The target is a DUF1617 family protein from Bacillaceae: MNVSIKHAYLGQVTSLLFDLALKGKESRHRTRFIKLLTERSQDVEEQRKALAEEHAEKDSDGKPAVENEKYVIVDQQAFHDDYEELLNESFVIDGGDHQEMLKTIKRVLDECDKNFSGQEAVVYDYICEQFEGGDE

The starting binder is a nanobody, numbered sequentially along its chain: EVQLVESGGGLVQPGGSLRLSCAASGYTSGIDWMGWYRQAPGKGREFVAAIDSGEYLFYADSVKGRFTISRDNSKNTVYLQMNSLRAEDTAVYYCAARYLRFPRLNYWGQGTQVTVSS

Predicted starting complex, target first:
Amino acid sequence: MNVSIKHAYLGQVTSLLFDLALKGKESRHRTRFIKLLTERSQDVEEQRKALAEEHAEKDSDGKPAVENEKYVIVDQQAFHDDYEELLNESFVIDGGDHQEMLKTIKRVLDECDKNFSGQEAVVYDYICEQFEGGDE
Amino acid sequence: EVQLVESGGGLVQPGGSLRLSCAASGYTSGIDWMGWYRQAPGKGREFVAAIDSGEYLFYADSVKGRFTISRDNSKNTVYLQMNSLRAEDTAVYYCAARYLRFPRLNYWGQGTQVTVSS
């Protein structure tokens, strides 16, 4: 089983899973999965910072110029195009050592009886689709 | 749902100043970006200025050095200080709030008129 999650969804998938009331093996496997998502989210945030510094206006010393301690980005569209590309890339989790965890998460999602609405329902549908093995 | 309410528009002479405000209310958690667009009669909506969750500032070339964007401590209100106004700045100014991460949602205010005329 391989699960692929776009960087754009990592935060909201993490929040959705964190709020589930689980116990025993299900809770341990959910926590392990969230740890993987959180570690990847930190890497994505570091990449966003690097993009912001690359696109930041530079001062006479070649360092990022600041306005009230904030970077000023030279080209909003160029920065957002690069960031959107990063957000559309995916974190792929192969079965391997994670196979039992991924099976547990799929079961938790399939058997979930929580009512989701609004944005949370969209996130729930998305993550369920990722556990269907990319059958989309 | 996010609601955006703009204020501060009006009539001003060339070289004058105005300060626009946009207050966000409702579900504001996770907004990645708040900013301003403007639309002059017969033209498309164009980007003006924005501030994002990483505290980065964005300005269109046409307003850089004249306009300053800022945000209050609550992060729910953004301000656009417009100095050295010109006739070509005449437009309806729209506040926008965006979630850049999924779900990708854009919210718009109703707009506030800025008119620069002698």

All structures and binding outcomes here are computed predictions, not laboratory measurements.

## Trial 1: Tyr99→Phe

The binder's Tyr99, in CDR3, only grazes the target's Gln119. Is Tyr99→Phe predicted to strengthen or weaken binding? Neither: predicted binding stays about the same, and the starting design remains the running best. Phenylalanine makes no lasting contact, which suggests that the missing hydroxyl contributes little.

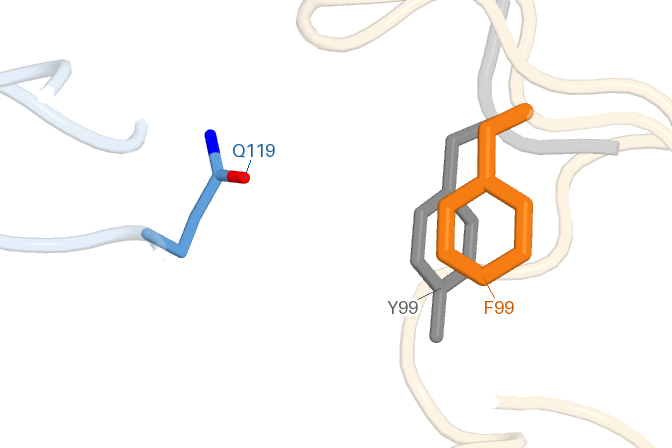
Tyr99→Phe beside target Gln119, with the old side chain in gray, the new one in orange and the target in blue. In every panel, a dashed line is a polar contact in that particular model; the text follows the consensus of the predictions, so the two can differ.

## Trial 2: Tyr56→Glu

In CDR2, Tyr56 rests against target Arg48, Ala52, Tyr71 and Ile73. What should Tyr56→Glu do to target engagement? The prediction is much stronger engagement, and this variant becomes the running best.

Glu56 forms a salt bridge with Arg48 while still touching Ala52 and Ile73, and binder Trp33 gains a hydrogen bond to target Gln76. Pairing a negative charge with the arginine probably outweighs the lost contact with Tyr71.

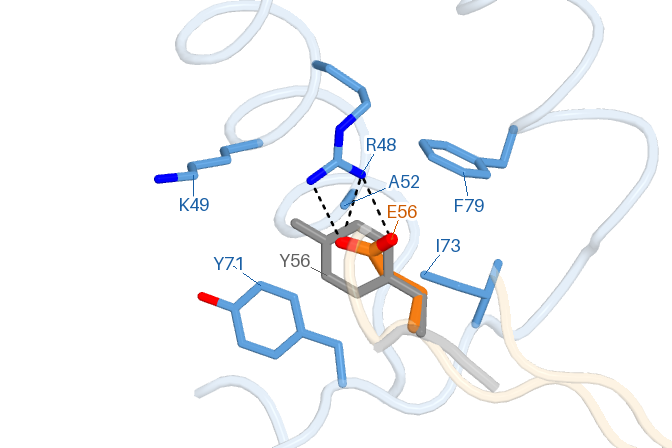
Tyr56→Glu among target Arg48, Lys49, Ala52, Tyr71, Ile73 and Phe79.

## Trial 3: Leu57→Ala

Next along CDR2, Leu57 nestles against target Glu67, Lys70 and Val72, while its backbone hydrogen-bonds to those of Tyr71 and Ile73 in the same target loop. Would Leu57→Ala hurt how the binder sticks? Yes, it is predicted to hurt badly, so leucine stays. No reliable bound structure emerges, leaving no new contacts to read. Perhaps leucine's fit is what holds the two backbones together.

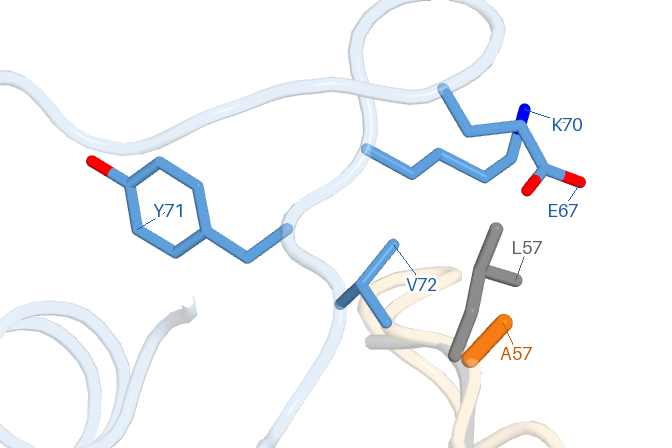
Leu57→Ala laid onto the earlier design's pose, with target Glu67, Lys70, Tyr71 and Val72.

## Trial 4: Tyr59→Lys

Tyr59 of CDR2 hydrogen-bonds to target Glu67 and lies against both it and Val72. Would Tyr59→Lys be a gain or a loss for binding? A predicted loss, and the change is dropped. Lysine makes a salt bridge with Glu67 and a backbone hydrogen bond with target Ile73, but leaves Val72. A flexible charged chain may be a poor substitute for the ring's broad surface.

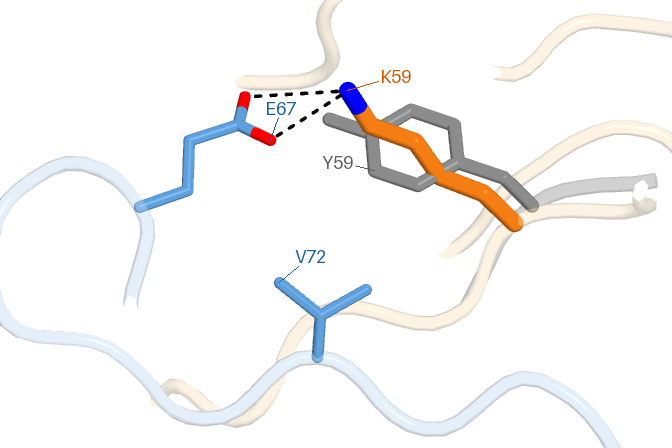
Tyr59→Lys next to target Glu67 and Val72.

## Trial 5: Glu55→Lys

Glu55, also in CDR2, leans on target Lys70 and forms a salt bridge with it. Should Glu55→Lys count as a gain-of-binding variant? No, it is predicted to lose binding, and glutamate is retained. The new lysine still touches Lys70, but the salt bridge disappears, as does the hydrogen bond from binder Trp33 to target Gln76. Turning attraction into repulsion is the likely cost.

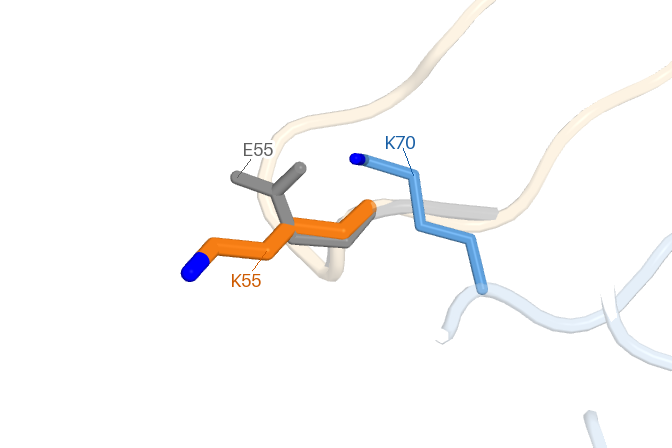
Glu55→Lys alongside target Lys70.

## Trial 6: Leu57→His

Recall that binder Leu57 meets target Glu67, Lys70 and Val72. Is Leu57→His expected to strengthen or weaken binding? It is expected to weaken it greatly, and the running best stands. The variant cannot be placed on the target with confidence, so we can only infer that a flat, polar ring fails to reproduce leucine's fit.

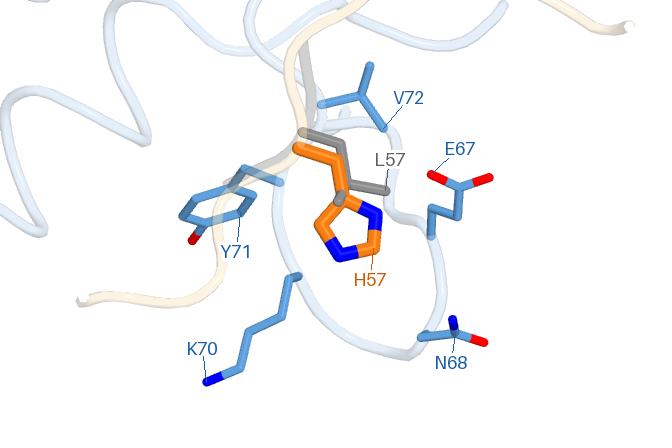
Leu57→His with target Glu67, Asn68, Lys70, Tyr71 and Val72.

## Trial 7: Leu57→Ser

Serine offers a small hydroxyl-bearing side chain where binder Leu57 lies along that same target loop. What follows for engagement from Leu57→Ser? Far weaker engagement is predicted, and the change is set aside. Again there is no trustworthy pose. Serine has the same backbone bonding groups as leucine, so those alone appear insufficient.

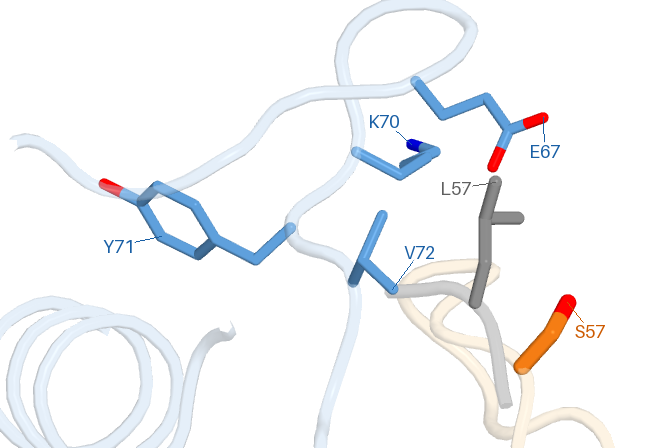
Leu57→Ser near target Glu67, Lys70, Tyr71 and Val72.

## Trial 8: Tyr27→Pro

Over in CDR1, Tyr27 sits against target Gln119. Would Tyr27→Pro hurt the binder's hold? No, the prediction shows no real effect, and the running best keeps its tyrosine. Proline has no consistent contact with the target, suggesting that the ring's contact with Gln119 is dispensable in this design.

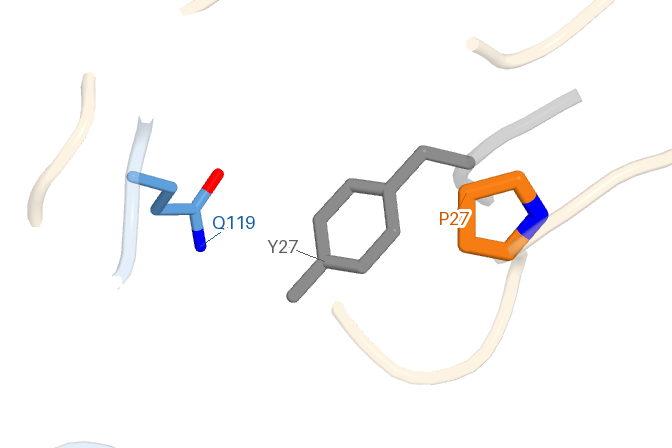
Tyr27→Pro shown with target Gln119.

## Trial 9: Tyr59→Arg

Return to binder Tyr59, with its hydrogen bond to target Glu67 and its contact with Val72. Would Tyr59→Arg be a gain or a loss? A loss in computed binding, so tyrosine stays.

Arginine forms salt bridges with target Glu57 and Glu67 and still touches Val72. Elsewhere, binder Arg104 gains a hydrogen bond to target Asn88, while binder Trp33 loses its bond to target Gln76. Since lysine and arginine both fall short despite new salt bridges, the site seems to prefer tyrosine's rigid, uncharged ring.

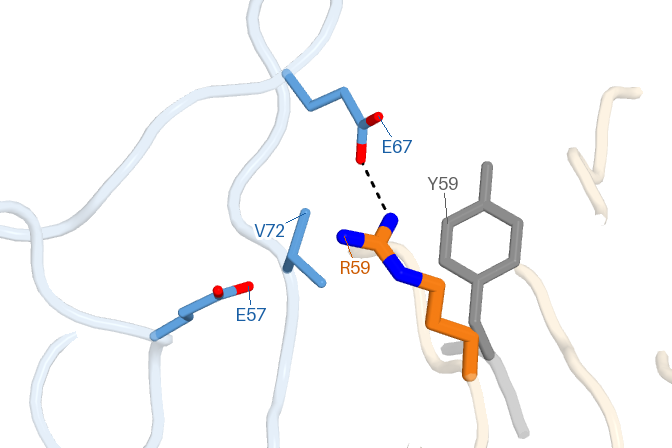
Tyr59→Arg among target Glu57, Glu67 and Val72.

## Trial 10: Trp33→His

Trp33 in CDR1 both touches and hydrogen-bonds to target Gln76. Should Trp33→His be considered a gain-of-binding variant? No, modelled binding falls, and the change is not kept. Histidine preserves the hydrogen bond but rests on target His80 instead, and binder Arg104 gains a hydrogen bond to target Asn88. These contacts do not explain the decline, though tryptophan's bulk may help support the binder's loops.

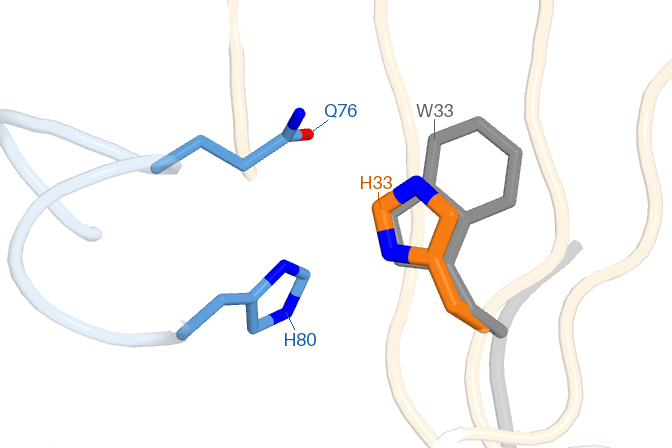
Trp33→His beside target Gln76 and His80.

## Trial 11: Asp52→Tyr

In the running best, Asp52 of CDR2 only brushes target Arg48 and Phe79. Is Asp52→Tyr predicted to strengthen or weaken binding? It is predicted to weaken it, so aspartate remains. Tyrosine presses against target Arg48 and Tyr83 and hydrogen-bonds to the latter, but binder Glu55 loses its salt bridge to target Lys70. The ring may displace CDR2, and it also removes a negative charge near Arg48.

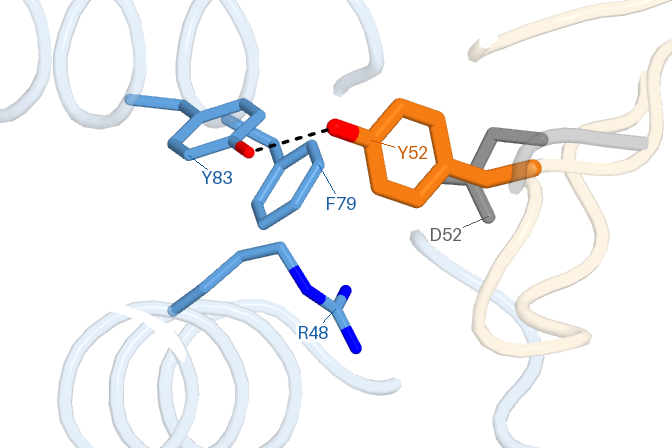
Asp52→Tyr with target Arg48, Phe79 and Tyr83.

## Trial 12: Leu57→Phe

Phenylalanine brings a larger hydrophobic side chain to the spot where binder Leu57 touches target Glu67, Lys70 and Val72. What would you expect Leu57→Phe to do to engagement? Predicted engagement is much weaker, and leucine is kept. No dependable pose results. With smaller, polar and aromatic replacements all faring badly, the requirement is probably leucine's size and branched shape as well as its hydrophobicity.

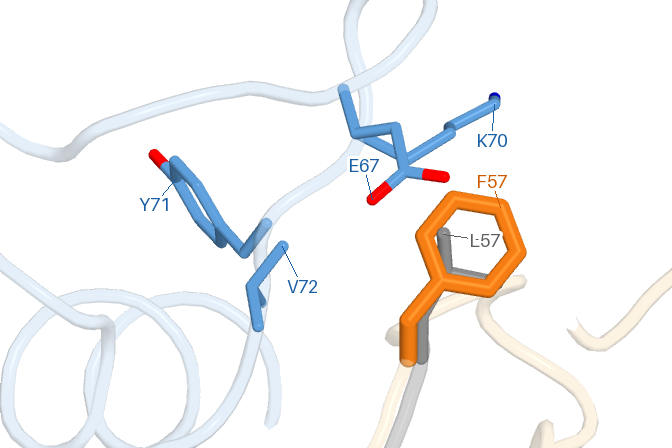
Leu57→Phe alongside target Glu67, Lys70, Tyr71 and Val72.

## Trial 13: Arg101→Ile

Arg101 in CDR3 lies against target Leu87. Would Arg101→Ile hurt how the binder sticks? No, it is predicted to help, and it joins Glu56 in the running best.

Isoleucine settles onto target Ala8 and Tyr9. Binder Tyr27 now reaches target Glu120, binder Ser29 makes a backbone hydrogen bond with target Gln12, and binder Asp32 forms a salt bridge with target Arg48, although binder Phe102 leaves target Val123. A compact hydrophobic side chain plausibly suits this helical patch better than a charged one, and the wider adjustments may contribute.

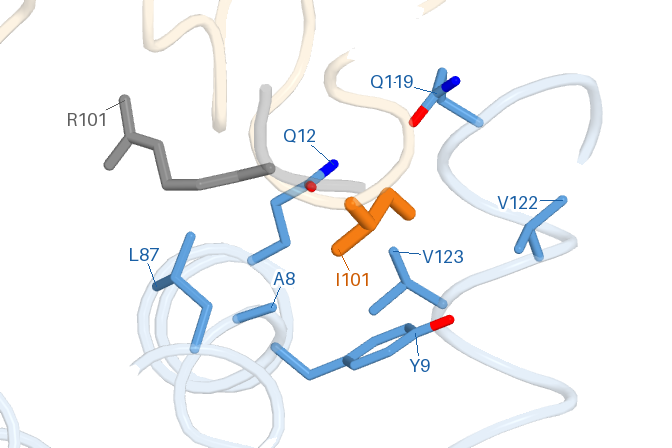
Arg101→Ile among target residues including Ala8, Tyr9, Gln12 and Leu87.

## Trial 14: Phe102→Met

The neighboring CDR3 residue, Phe102, contacts target Gln119 and Val122. Would Phe102→Met be a gain or a loss for binding? Neither one, by prediction, so the running best is unchanged. Methionine keeps only the Val122 contact, which hints that covering this hydrophobic spot does not take an aromatic ring.

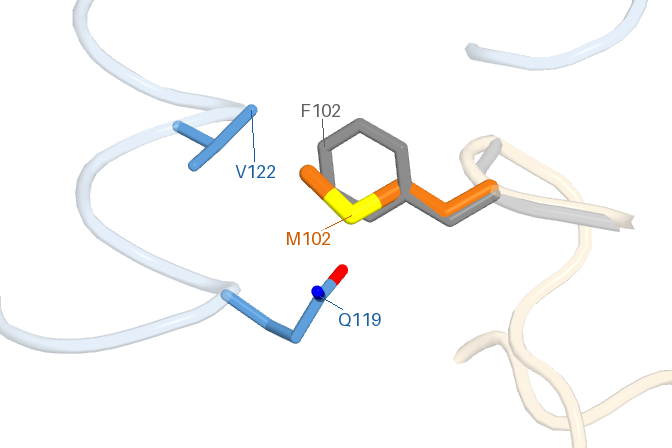
Phe102→Met next to target Gln119 and Val122.

## Trial 15: Ile51→Arg

Ile51 of CDR2 rests on target Lys70. Should Ile51→Arg be called a gain-of-binding variant? No, predicted binding drops sharply, and the change is discarded. Arginine puts a positive charge close to Lys70, making repulsion the likely cause. Binder Asp32 also loses its salt bridge to target Arg48, while binder Pro103 gains contact with target Glu84.

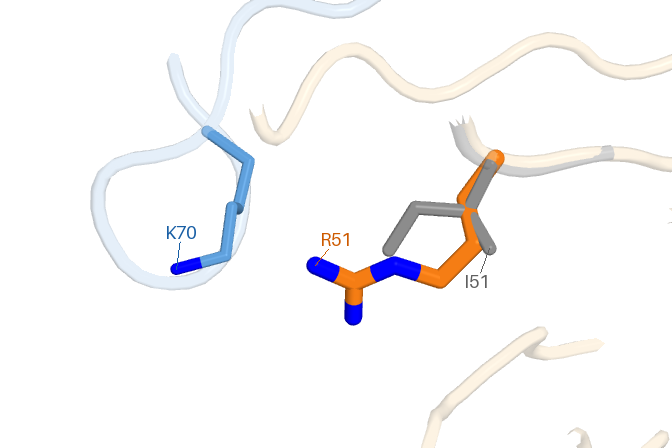
Ile51→Arg beside target Lys70.

## Trial 16: Asp32→Glu

Asp32 in CDR1 has a salt bridge with target Arg48. Is Asp32→Glu predicted to strengthen or weaken binding? Neither: computed binding is about level, and aspartate stays. The longer glutamate maintains the bridge and also reaches target Tyr83, an extra contact that apparently adds little.

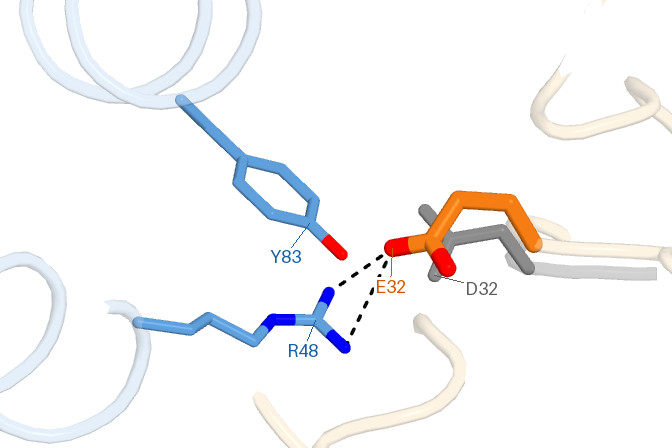
Asp32→Glu with target Arg48 and Tyr83.

## Trial 17: Leu100→Pro

Leu100 in CDR3 touches target Tyr83 and Leu87. What does Leu100→Pro mean for engagement? Stronger engagement is predicted, and the variant becomes the running best.

Proline keeps Leu87 and trades Tyr83 for target Ala8. Binder Ile101 gains contact with target Gln12, and binder Pro103 with target Glu84. Meanwhile the binder's Ser29, Asp32 and Ile51 lose their respective links to target Gln12, Arg48 and Lys70. Proline restricts the backbone, so it may hold CDR3 in a shape that fits well enough to offset those losses.

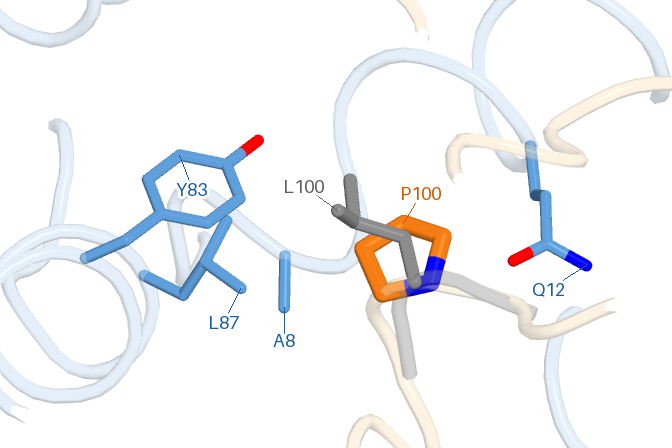
Leu100→Pro among target Ala8, Gln12, Tyr83 and Leu87.

## What the target asks of a binder

The best design overall carries Tyr56→Glu, Arg101→Ile and Leu100→Pro. Its interface is modelled with confidence, and it is predicted to bind far better than the starting nanobody.

Its sequence is: EVQLVESGGGLVQPGGSLRLSCAASGYTSGIDWMGWYRQAPGKGREFVAAIDSGEELFYADSVKGRFTISRDNSKNTVYLQMNSLRAEDTAVYYCAARYPIFPRLNYWGQGTQVTVSS

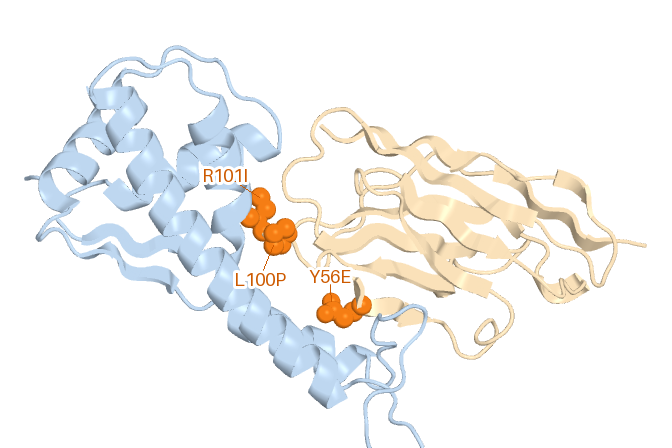
The whole final complex, with the target in pale blue, the binder in pale orange and the side chains that differ from the start as orange spheres.

The predictions favor a binder anchored through CDR2. They call for leucine at 57, its backbone paired with target Tyr71 and Ile73, and tyrosine at 59 against target Glu67 and Val72. Glutamates at binder positions 55 and 56 complement target Lys70 and Arg48, and in CDR1 tryptophan is preferred to histidine at 33.

In CDR3, they favor proline at 100 and isoleucine at 101, compact nonpolar residues that cover target Ala8, Tyr9 and Leu87. Either phenylalanine or methionine serves at 102, against target Val122.

The changes they argue against are replacing binder Leu57, placing a positive charge at 51, 55 or 59, and putting a bulky ring at 52. On this target, a new salt bridge or hydrogen bond does not by itself improve predicted binding, so each must be weighed against the fit it replaces.